The target is holo-[acyl-carrier-protein] synthase from Nostocales.

Target sequence: MFMEDRLCASSSESSIQIKTGIDIVCIKDIQEMIDAPIGVWLTEREWKDTIALAHETHRLQRLAGKFACKEAILKVLESSISETELVDIEVLHNSSGKPIVFLQGSALSYWMKMAAIHLDVSISHEKDFAVAIAVAMCWKDCKI

Starting minibinder: MKFDNENAYVVVVPFPVPSDDDGFSYIYSVFEMENGIPIGVRFYDDLDEVLEDNKDYPKIIILR

Predicted starting complex, target first:
Amino acid sequence: MFMEDRLCASSSESSIQIKTGIDIVCIKDIQEMIDAPIGVWLTEREWKDTIALAHETHRLQRLAGKFACKEAILKVLESSISETELVDIEVLHNSSGKPIVFLQGSALSYWMKMAAIHLDVSISHEKDFAVAIAVAMCWKDCKI
Amino acid sequence: MKFDNENAYVVVVPFPVPSDDDGFSYIYSVFEMENGIPIGVRFYDDLDEVLEDNKDYPKIIILR
């Protein structure tokens, strides 16, 4: 019903298009962003997931990865932090360490306006930087 | 948490993608629903992971 109407069922000869976003974050800059981050750019779950790591270096890398991922997703959504709250893009990980993305609130609203099928992300870090890519599959001919 | 709202359920939307071995595999968008309204979406590439992550929901609807 609502979801079927919004997803624009593939009963026609619709084609797939790809939307991408990428962002790179200097890990040292995260130090200035972790003074009271909950409710500003991190959810309570994201913070809990981060502080479970034993080493500060790993915590900073994890946080930089989350921030880069959220920024990359904003580019896929064709949105900005003025239109989509970063807490509405939640980046957690499963037991194997793979990032799992949850979109809610304002982020979900932007996603639902797209003829979107799926979102996938990848996060990597090297000593000084974290990088994230976001890739969405969308129907080319469908609008809401 | 998920037990706190008996009107909560998830809708699993599979999408076929080509596979090397047997033609197709699936990726999944999982919509969190409350009172018929989506309130969130999550993304997976493994149905077992979908089912495990959402096993505490009173209802799981898998489309197509």

Nothing was measured at the bench: all structures and effects on binding are computed predictions.

## Variant 1: M33A

M33A cut back a methionine on the binder's second strand that lay against target M3. Predicted binding was reduced, and the starting design remained the parent sequence. The alanine found no lasting partner and the binder shifted on the target, suggesting that the long nonpolar side chain had helped hold it in place.

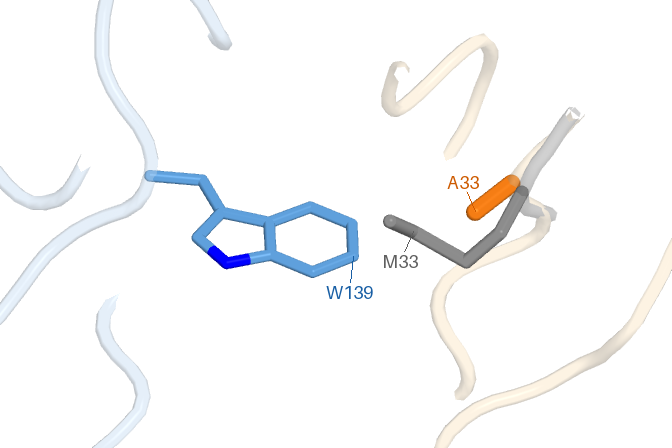
M33A near target W139, with the old binder overlaid on the new pose; in close-ups the old side chain is gray, the new one orange and target residues blue. In every panel, a dashed line is a polar contact in that particular model; the text counts only contacts that most of the models share.

## Variant 2: F43L

F43L changed a third-strand residue nestled among target L103, W111, H118 and L119. The variant was a much poorer predicted binder and was dropped. It could not be placed reliably on the target. Leucine is hydrophobic too, but its shorter, forked side chain probably filled this pocket badly.

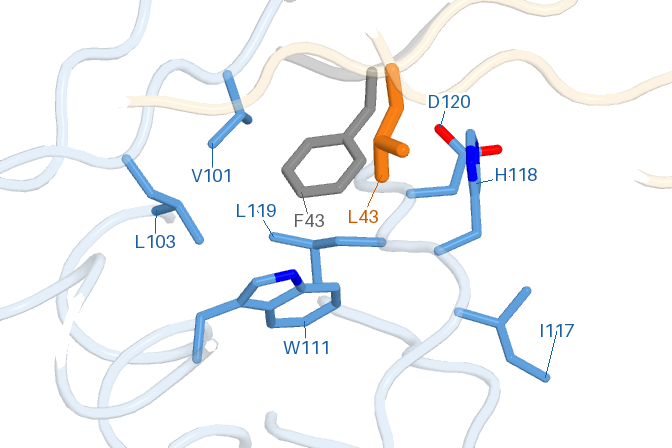
F43L laid onto the earlier pose, among target L103, W111, H118 and L119.

## Variant 3: E32Q

E32Q removed the charge from a second-strand glutamate that had no consistent contact with the target. Predicted binding improved, and the edit entered the parent sequence. The glutamine only grazed target F102. A neutral amide may be easier to accommodate beside that ring, though so faint a contact explains little.

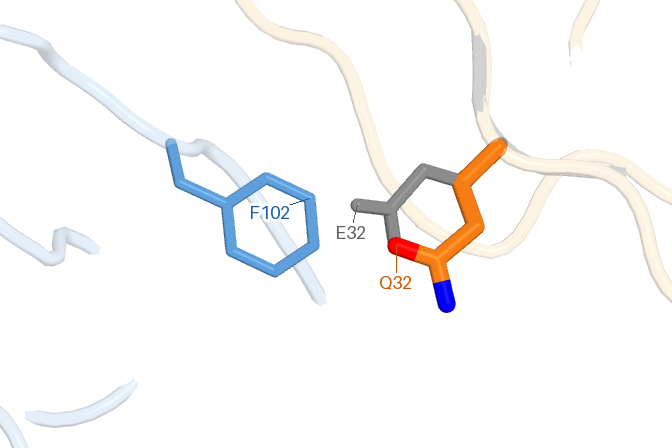
E32Q beside target F102.

## Variant 4: I39V

I39V shortened a third-strand residue that brushed target F102, L103, Q104, G105 and L108. Predicted binding was essentially unchanged, so I39 stayed. Valine made the same light contacts, suggesting that the extra methyl group mattered little. Elsewhere, binder V13 met target M3 and binder Y44 met target I100, without evident benefit.

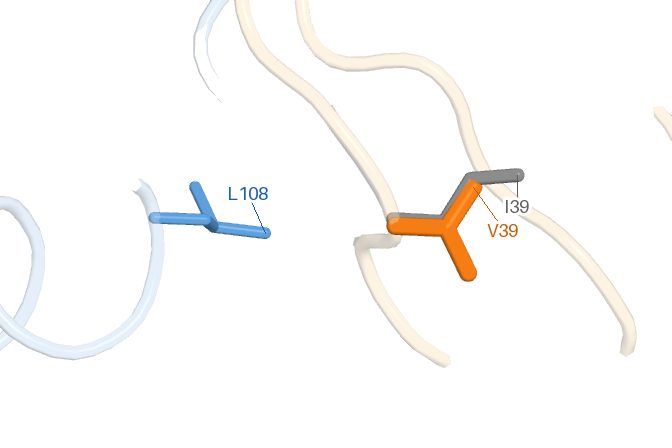
I39V beside target L108.

## Variant 5: F43Y

F43Y added a hydroxyl to the ring seated against target L103, W111, H118 and L119. The edit was predicted to impair binding severely and was discarded. The binder adopted another pose, with Y43 lying against target M112 and hydrogen bonding to its backbone. The original pocket presumably lacked room or a polar partner for the hydroxyl.

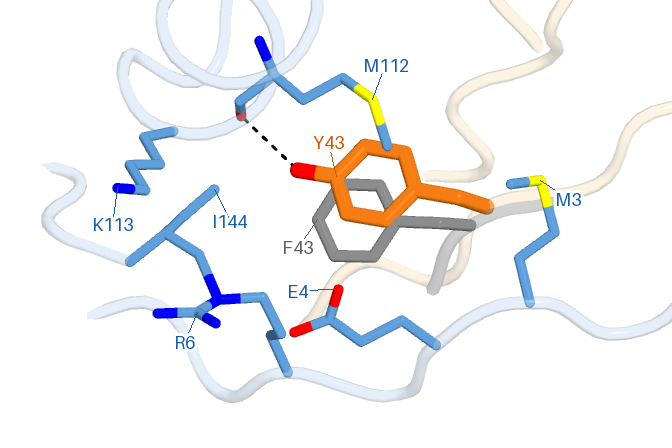
F43Y near target M3, M112 and K113, with the old binder overlaid on the new pose.

## Variant 6: F43T+Y44L

F43T+Y44L replaced both the pocket phenylalanine and its strand neighbor, which skimmed target H118. Predicted binding fell sharply, and neither edit was kept. No dependable pose emerged. A small, polar threonine seems a poor match for the pocket, although its effect cannot be separated from that of Y44L.

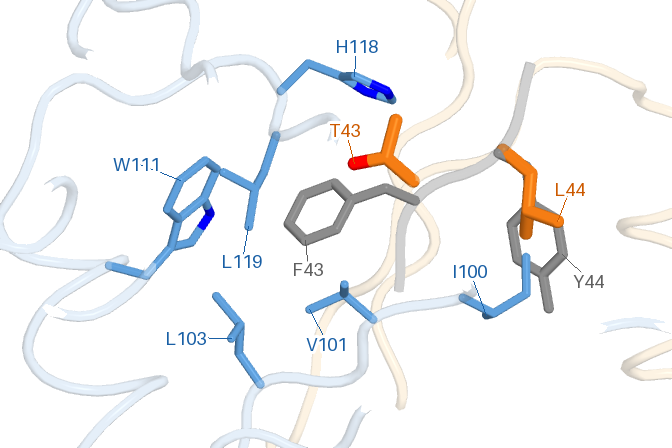
F43T+Y44L laid onto the earlier pose, with target I100, L103, W111 and H118.

## Variant 7: V41L

V41L lengthened a third-strand valine that rested on target L103 and L108 and shared a backbone hydrogen bond with L103. This was expected to reduce affinity greatly, so valine stayed. The backbone bond survived, but the leucine side chain lay against target L108 and W111, giving up L103. The compact, beta-branched valine probably suited both the strand and the available space better.

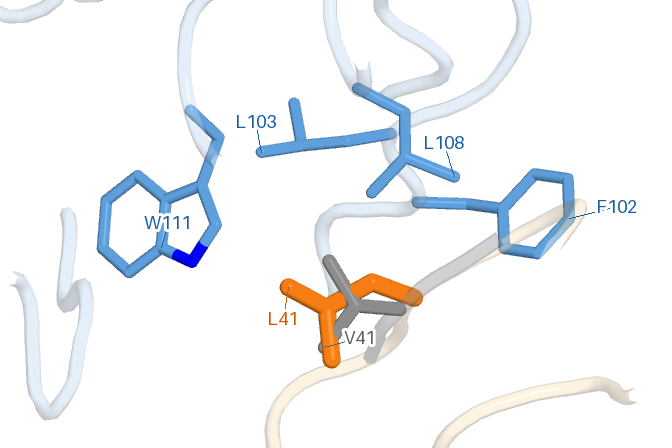
V41L among target F102, L103, L108 and W111.

## Variant 8: Y28D+Y44L

Y28D+Y44L removed tyrosines from the second and third strands, each in only glancing contact with target H118. The result, a far poorer predicted binder, was set aside. It had no well-defined position on the target. Such light contacts hardly explain the loss; perhaps the rings supported the binder's own sheet, where aspartate is generally unfavorable.

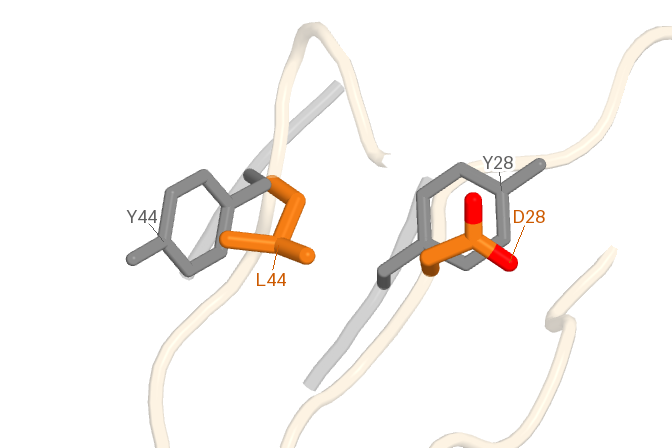
Y28D+Y44L laid onto the earlier pose, with no target residue near enough to draw.

## Variant 9: I27V

I27V trimmed a second-strand isoleucine that leaned on target H118. The edit was expected to enhance affinity and joined E32Q in the parent sequence. Valine still leaned on H118, so the contacts offer no clear explanation. It may have fitted more comfortably while preserving the beta branching that strands favor.

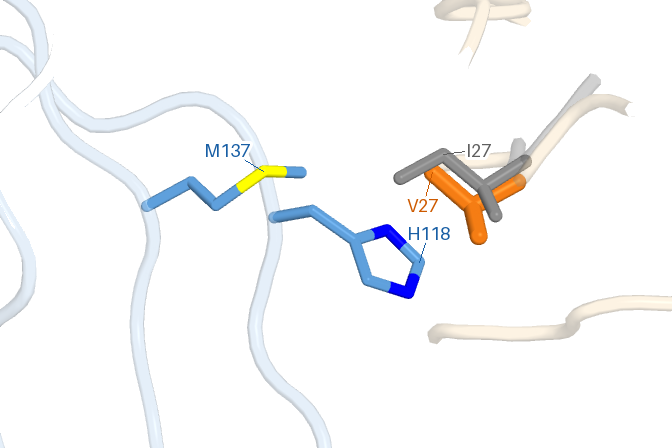
I27V with target H118 and M137.

## Variant 10: V27T+F43L

V27T+F43L put a hydroxyl at the contact with target H118 and replaced the ring now surrounded by target V101, L103, W111, H118 and L119. Predicted binding was greatly reduced, and the parent sequence stood. The variant had no reliable placement. F43L had done the same alone, so little can be concluded about threonine at binder position 27.

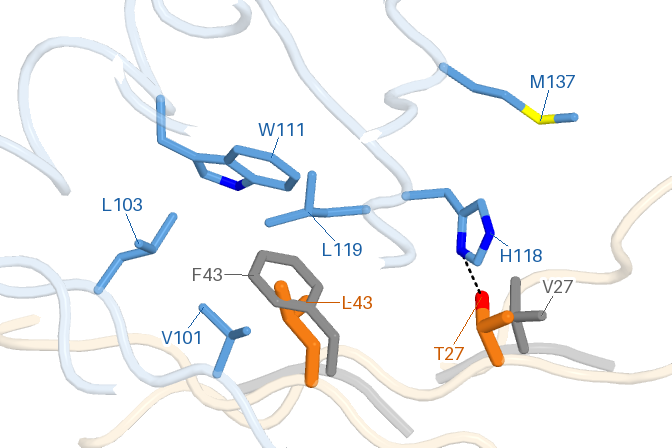
V27T+F43L with target V101, L103, W111, H118, L119 and M137.

## Variant 11: F43P

F43P put proline in place of the ring that occupied the pocket around target L103 and W111. This made a much poorer predicted binder and was not retained. The binder docked differently, with P43 against target M3. Proline has little reach and no backbone amide hydrogen, so it probably both vacated the pocket and disturbed the strand.

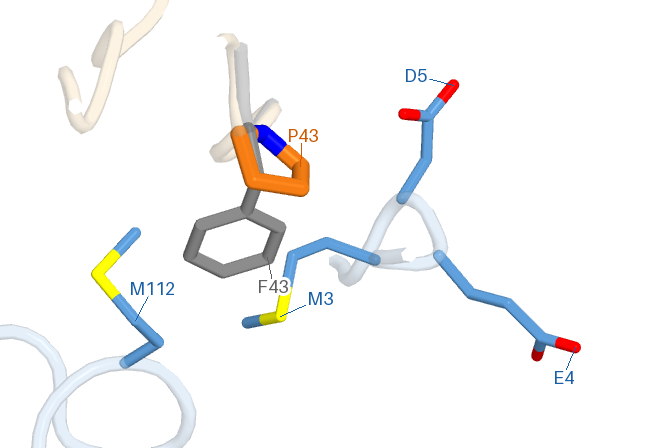
F43P near target M3, E4, D5 and M112, with the old binder overlaid on the new pose.

## Variant 12: F31Y+I37E

F31Y+I37E altered a second-strand phenylalanine, by then just brushing target M112, and a third-strand isoleucine with no persistent target contact. The pair was predicted to improve binding, and both were carried forward. Y31 settled against target F2, M3 and M112 and hydrogen bonded to W111, while E37 stayed unengaged. Binder V41 also gained packing with target W111, and binder D45 with target K98. The tyrosine looks the likelier contributor, its hydroxyl perhaps anchoring the ring among nonpolar neighbors, but neither edit was tried alone.

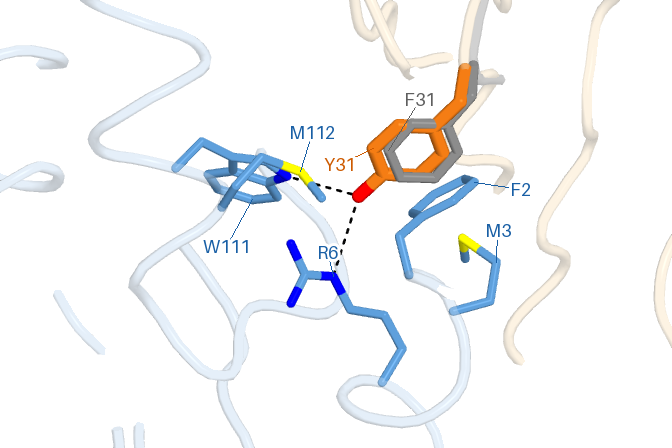
F31Y among target F2, M3, R6, W111 and M112.

## Variant 13: V27T+V41R

V27T+V41R exchanged two valines, the first against target H118 and the second against target L103, L108 and W111. Predicted binding dropped steeply, and both valines stayed. In a new pose, T27 met target M112, while R41 hydrogen bonded to the M112 backbone and lay along target I144. A long, charged arginine probably could not occupy the valine's hydrophobic site, though V27T may have contributed.

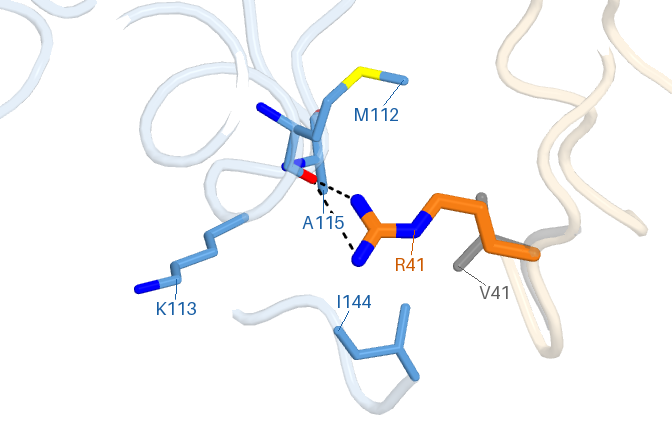
V41R near target M112, K113, A115 and I144, with the old binder overlaid on the new pose.

## Variant 14: L63V

L63V shortened a loop residue near the binder's C terminus that lightly touched target M3. There was no appreciable change in predicted binding, and the edit was left out. Valine rested on target L7 instead, which suggests that this peripheral position could trade partners with little consequence.

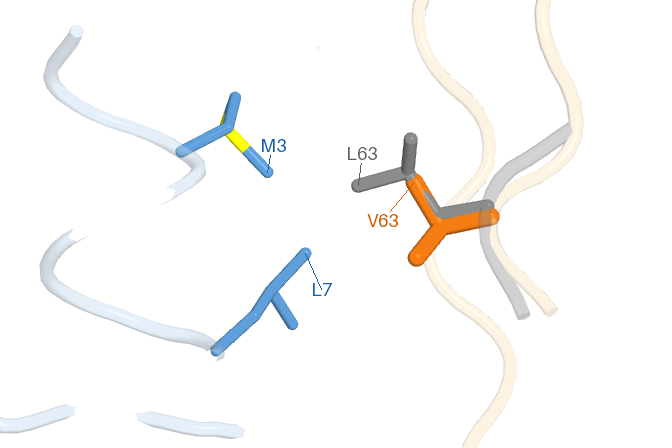
L63V with target M3 and L7.

## Variant 15: Y28F

Y28F took the hydroxyl off a second-strand tyrosine that grazed target H118. The variant was a comparable predicted binder, so the parent sequence kept Y28. Phenylalanine made the same marginal contact, implying that the hydroxyl added little.

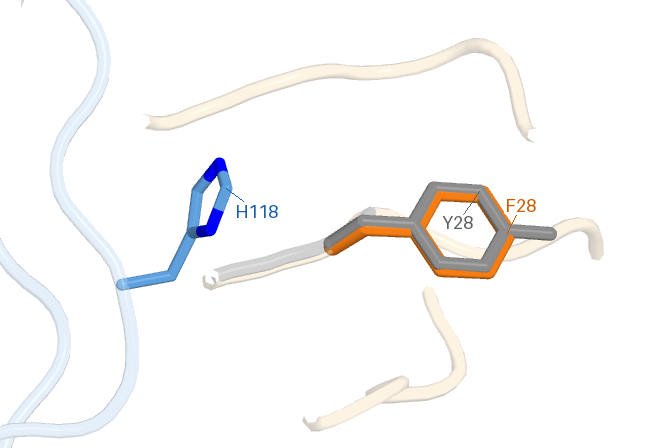
Y28F beside target H118.

## Variant 16: Q32Y

Q32Y placed an aromatic ring where glutamine had skimmed target F102. Predicted binding stayed about level, and Q32 was retained. The tyrosine did lie more fully against F102, yet the closer contact brought no net gain. Losing the original glutamate's charge may have mattered more here than adding surface.

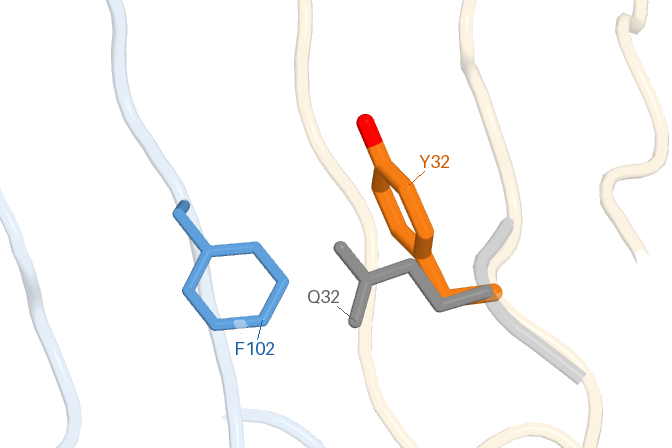
Q32Y beside target F102.

## Variant 17: G40W

G40W introduced a large side chain at a third-strand glycine in slight contact with target F102, L103, Q104 and L108. It was expected to reduce affinity drastically and was rejected. No convincing pose was found. Next to the backbone bond between binder V41 and target L103, an indole probably left the strands no room to meet.

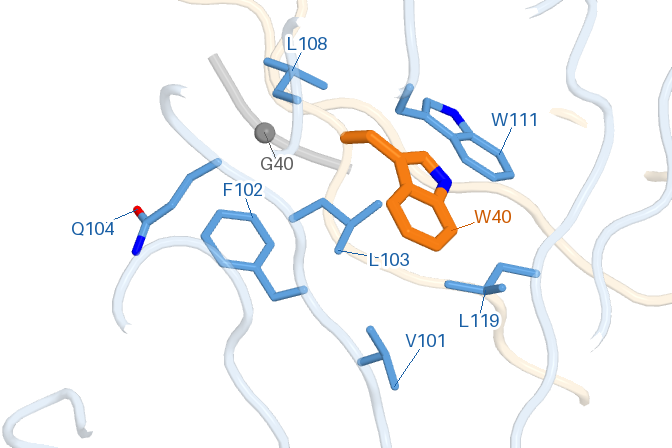
G40W laid onto the earlier pose, with target F102, L103, Q104 and L108.

## Variant 18: P38I+F43M

P38I+F43M changed a third-strand proline resting on target F2 and the pocket phenylalanine, whose backbone by then hydrogen bonded to that of target V101. Predicted binding was roughly unchanged, and the pair was not adopted. I38 lay against target L108. M43 preserved the backbone bond and the packing with target L103, W111, H118 and L119, though not with V101. Binder D45 traded packing for a salt bridge with target K98. Flexible, unbranched methionine may follow the ring's path better than leucine, although compensation by P38I cannot be excluded.

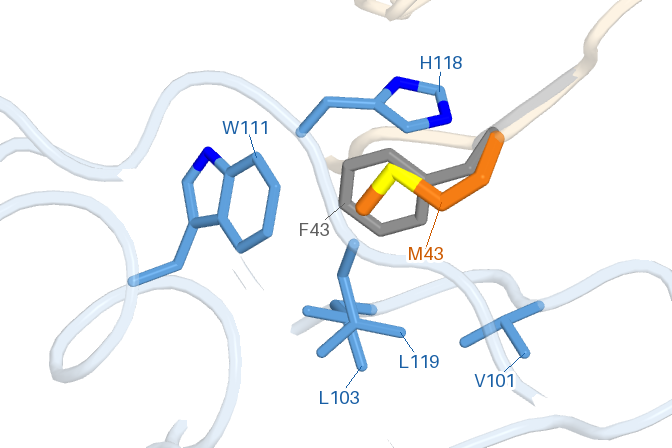
F43M among target V101, L103, W111, H118 and L119.

## Variant 19: G40F

G40F put a phenyl ring on the glycine lying beside target F102, L103, Q104 and L108. The edit was predicted to impair binding heavily, and glycine stayed. The binder moved to another pose, where F40 made a backbone hydrogen bond with target K143 and touched I144. As with tryptophan, bulk seems to have blocked the original strand pairing.

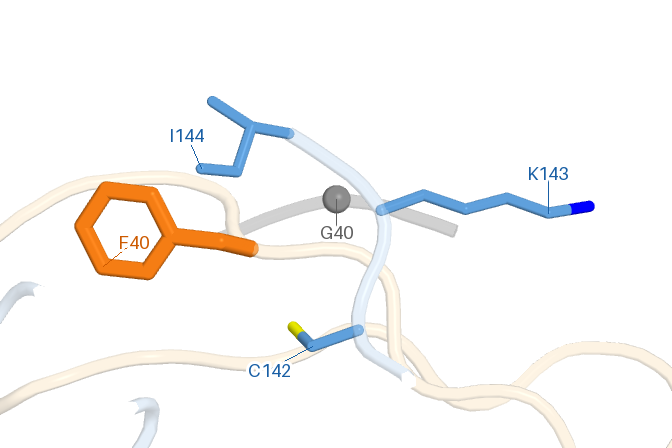
G40F near target C142, K143 and I144, with the old binder overlaid on the new pose.

## The final design and what the target wants

The best design was variant 12, carrying I27V+F31Y+E32Q+I37E: MKFDNENAYVVVVPFPVPSDDDGFSYVYSVYQMENGEPIGVRFYDDLDEVLEDNKDYPKIIILR

It was a far better predicted binder than the starting design, with a confidently modelled interface.

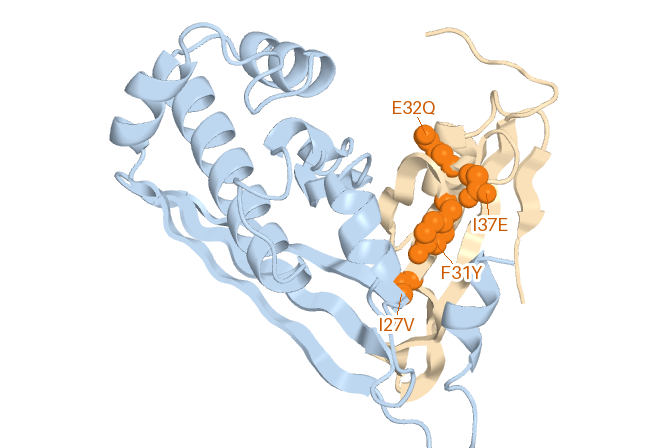
The final complex, with the target pale blue, the binder pale orange and side chains that differ from the start as orange spheres.

The predictions favor a binder whose third strand pairs with the target's backbone, binder V41 with target L103 and binder F43 with target V101. Along that strand they favor glycine at 40, compact valine at 41 and phenylalanine at 43, reaching toward target W111, H118 and L119. Methionine may also serve at 43, but was seen only alongside P38I.

On the second strand, the predictions favor valine at 27 against target H118, a neutral residue at 32 and methionine at 33 near the target's N terminus. Tyrosine at 31, introduced together with E37, supplies both packing and a hydrogen bond to target W111. Other contacts were never probed, including binder F15 against target I16, I117, M137 and W139, the salt bridge from binder R42 to target E90, and hydrogen bonds from binder S29 to target I117 and H118 and from binder E49 to target N94.

The predictions argue against bulky rings at binder position 40, longer side chains at 41, alanine at 33, and leucine, proline or hydroxyl-bearing residues at 43, as well as against losing the rings at 28 and 44 together. Conservative edits at 28, 39 and 63 made little difference. At the center of this interface, they favor side chains that match the site in shape as well as hydrophobicity.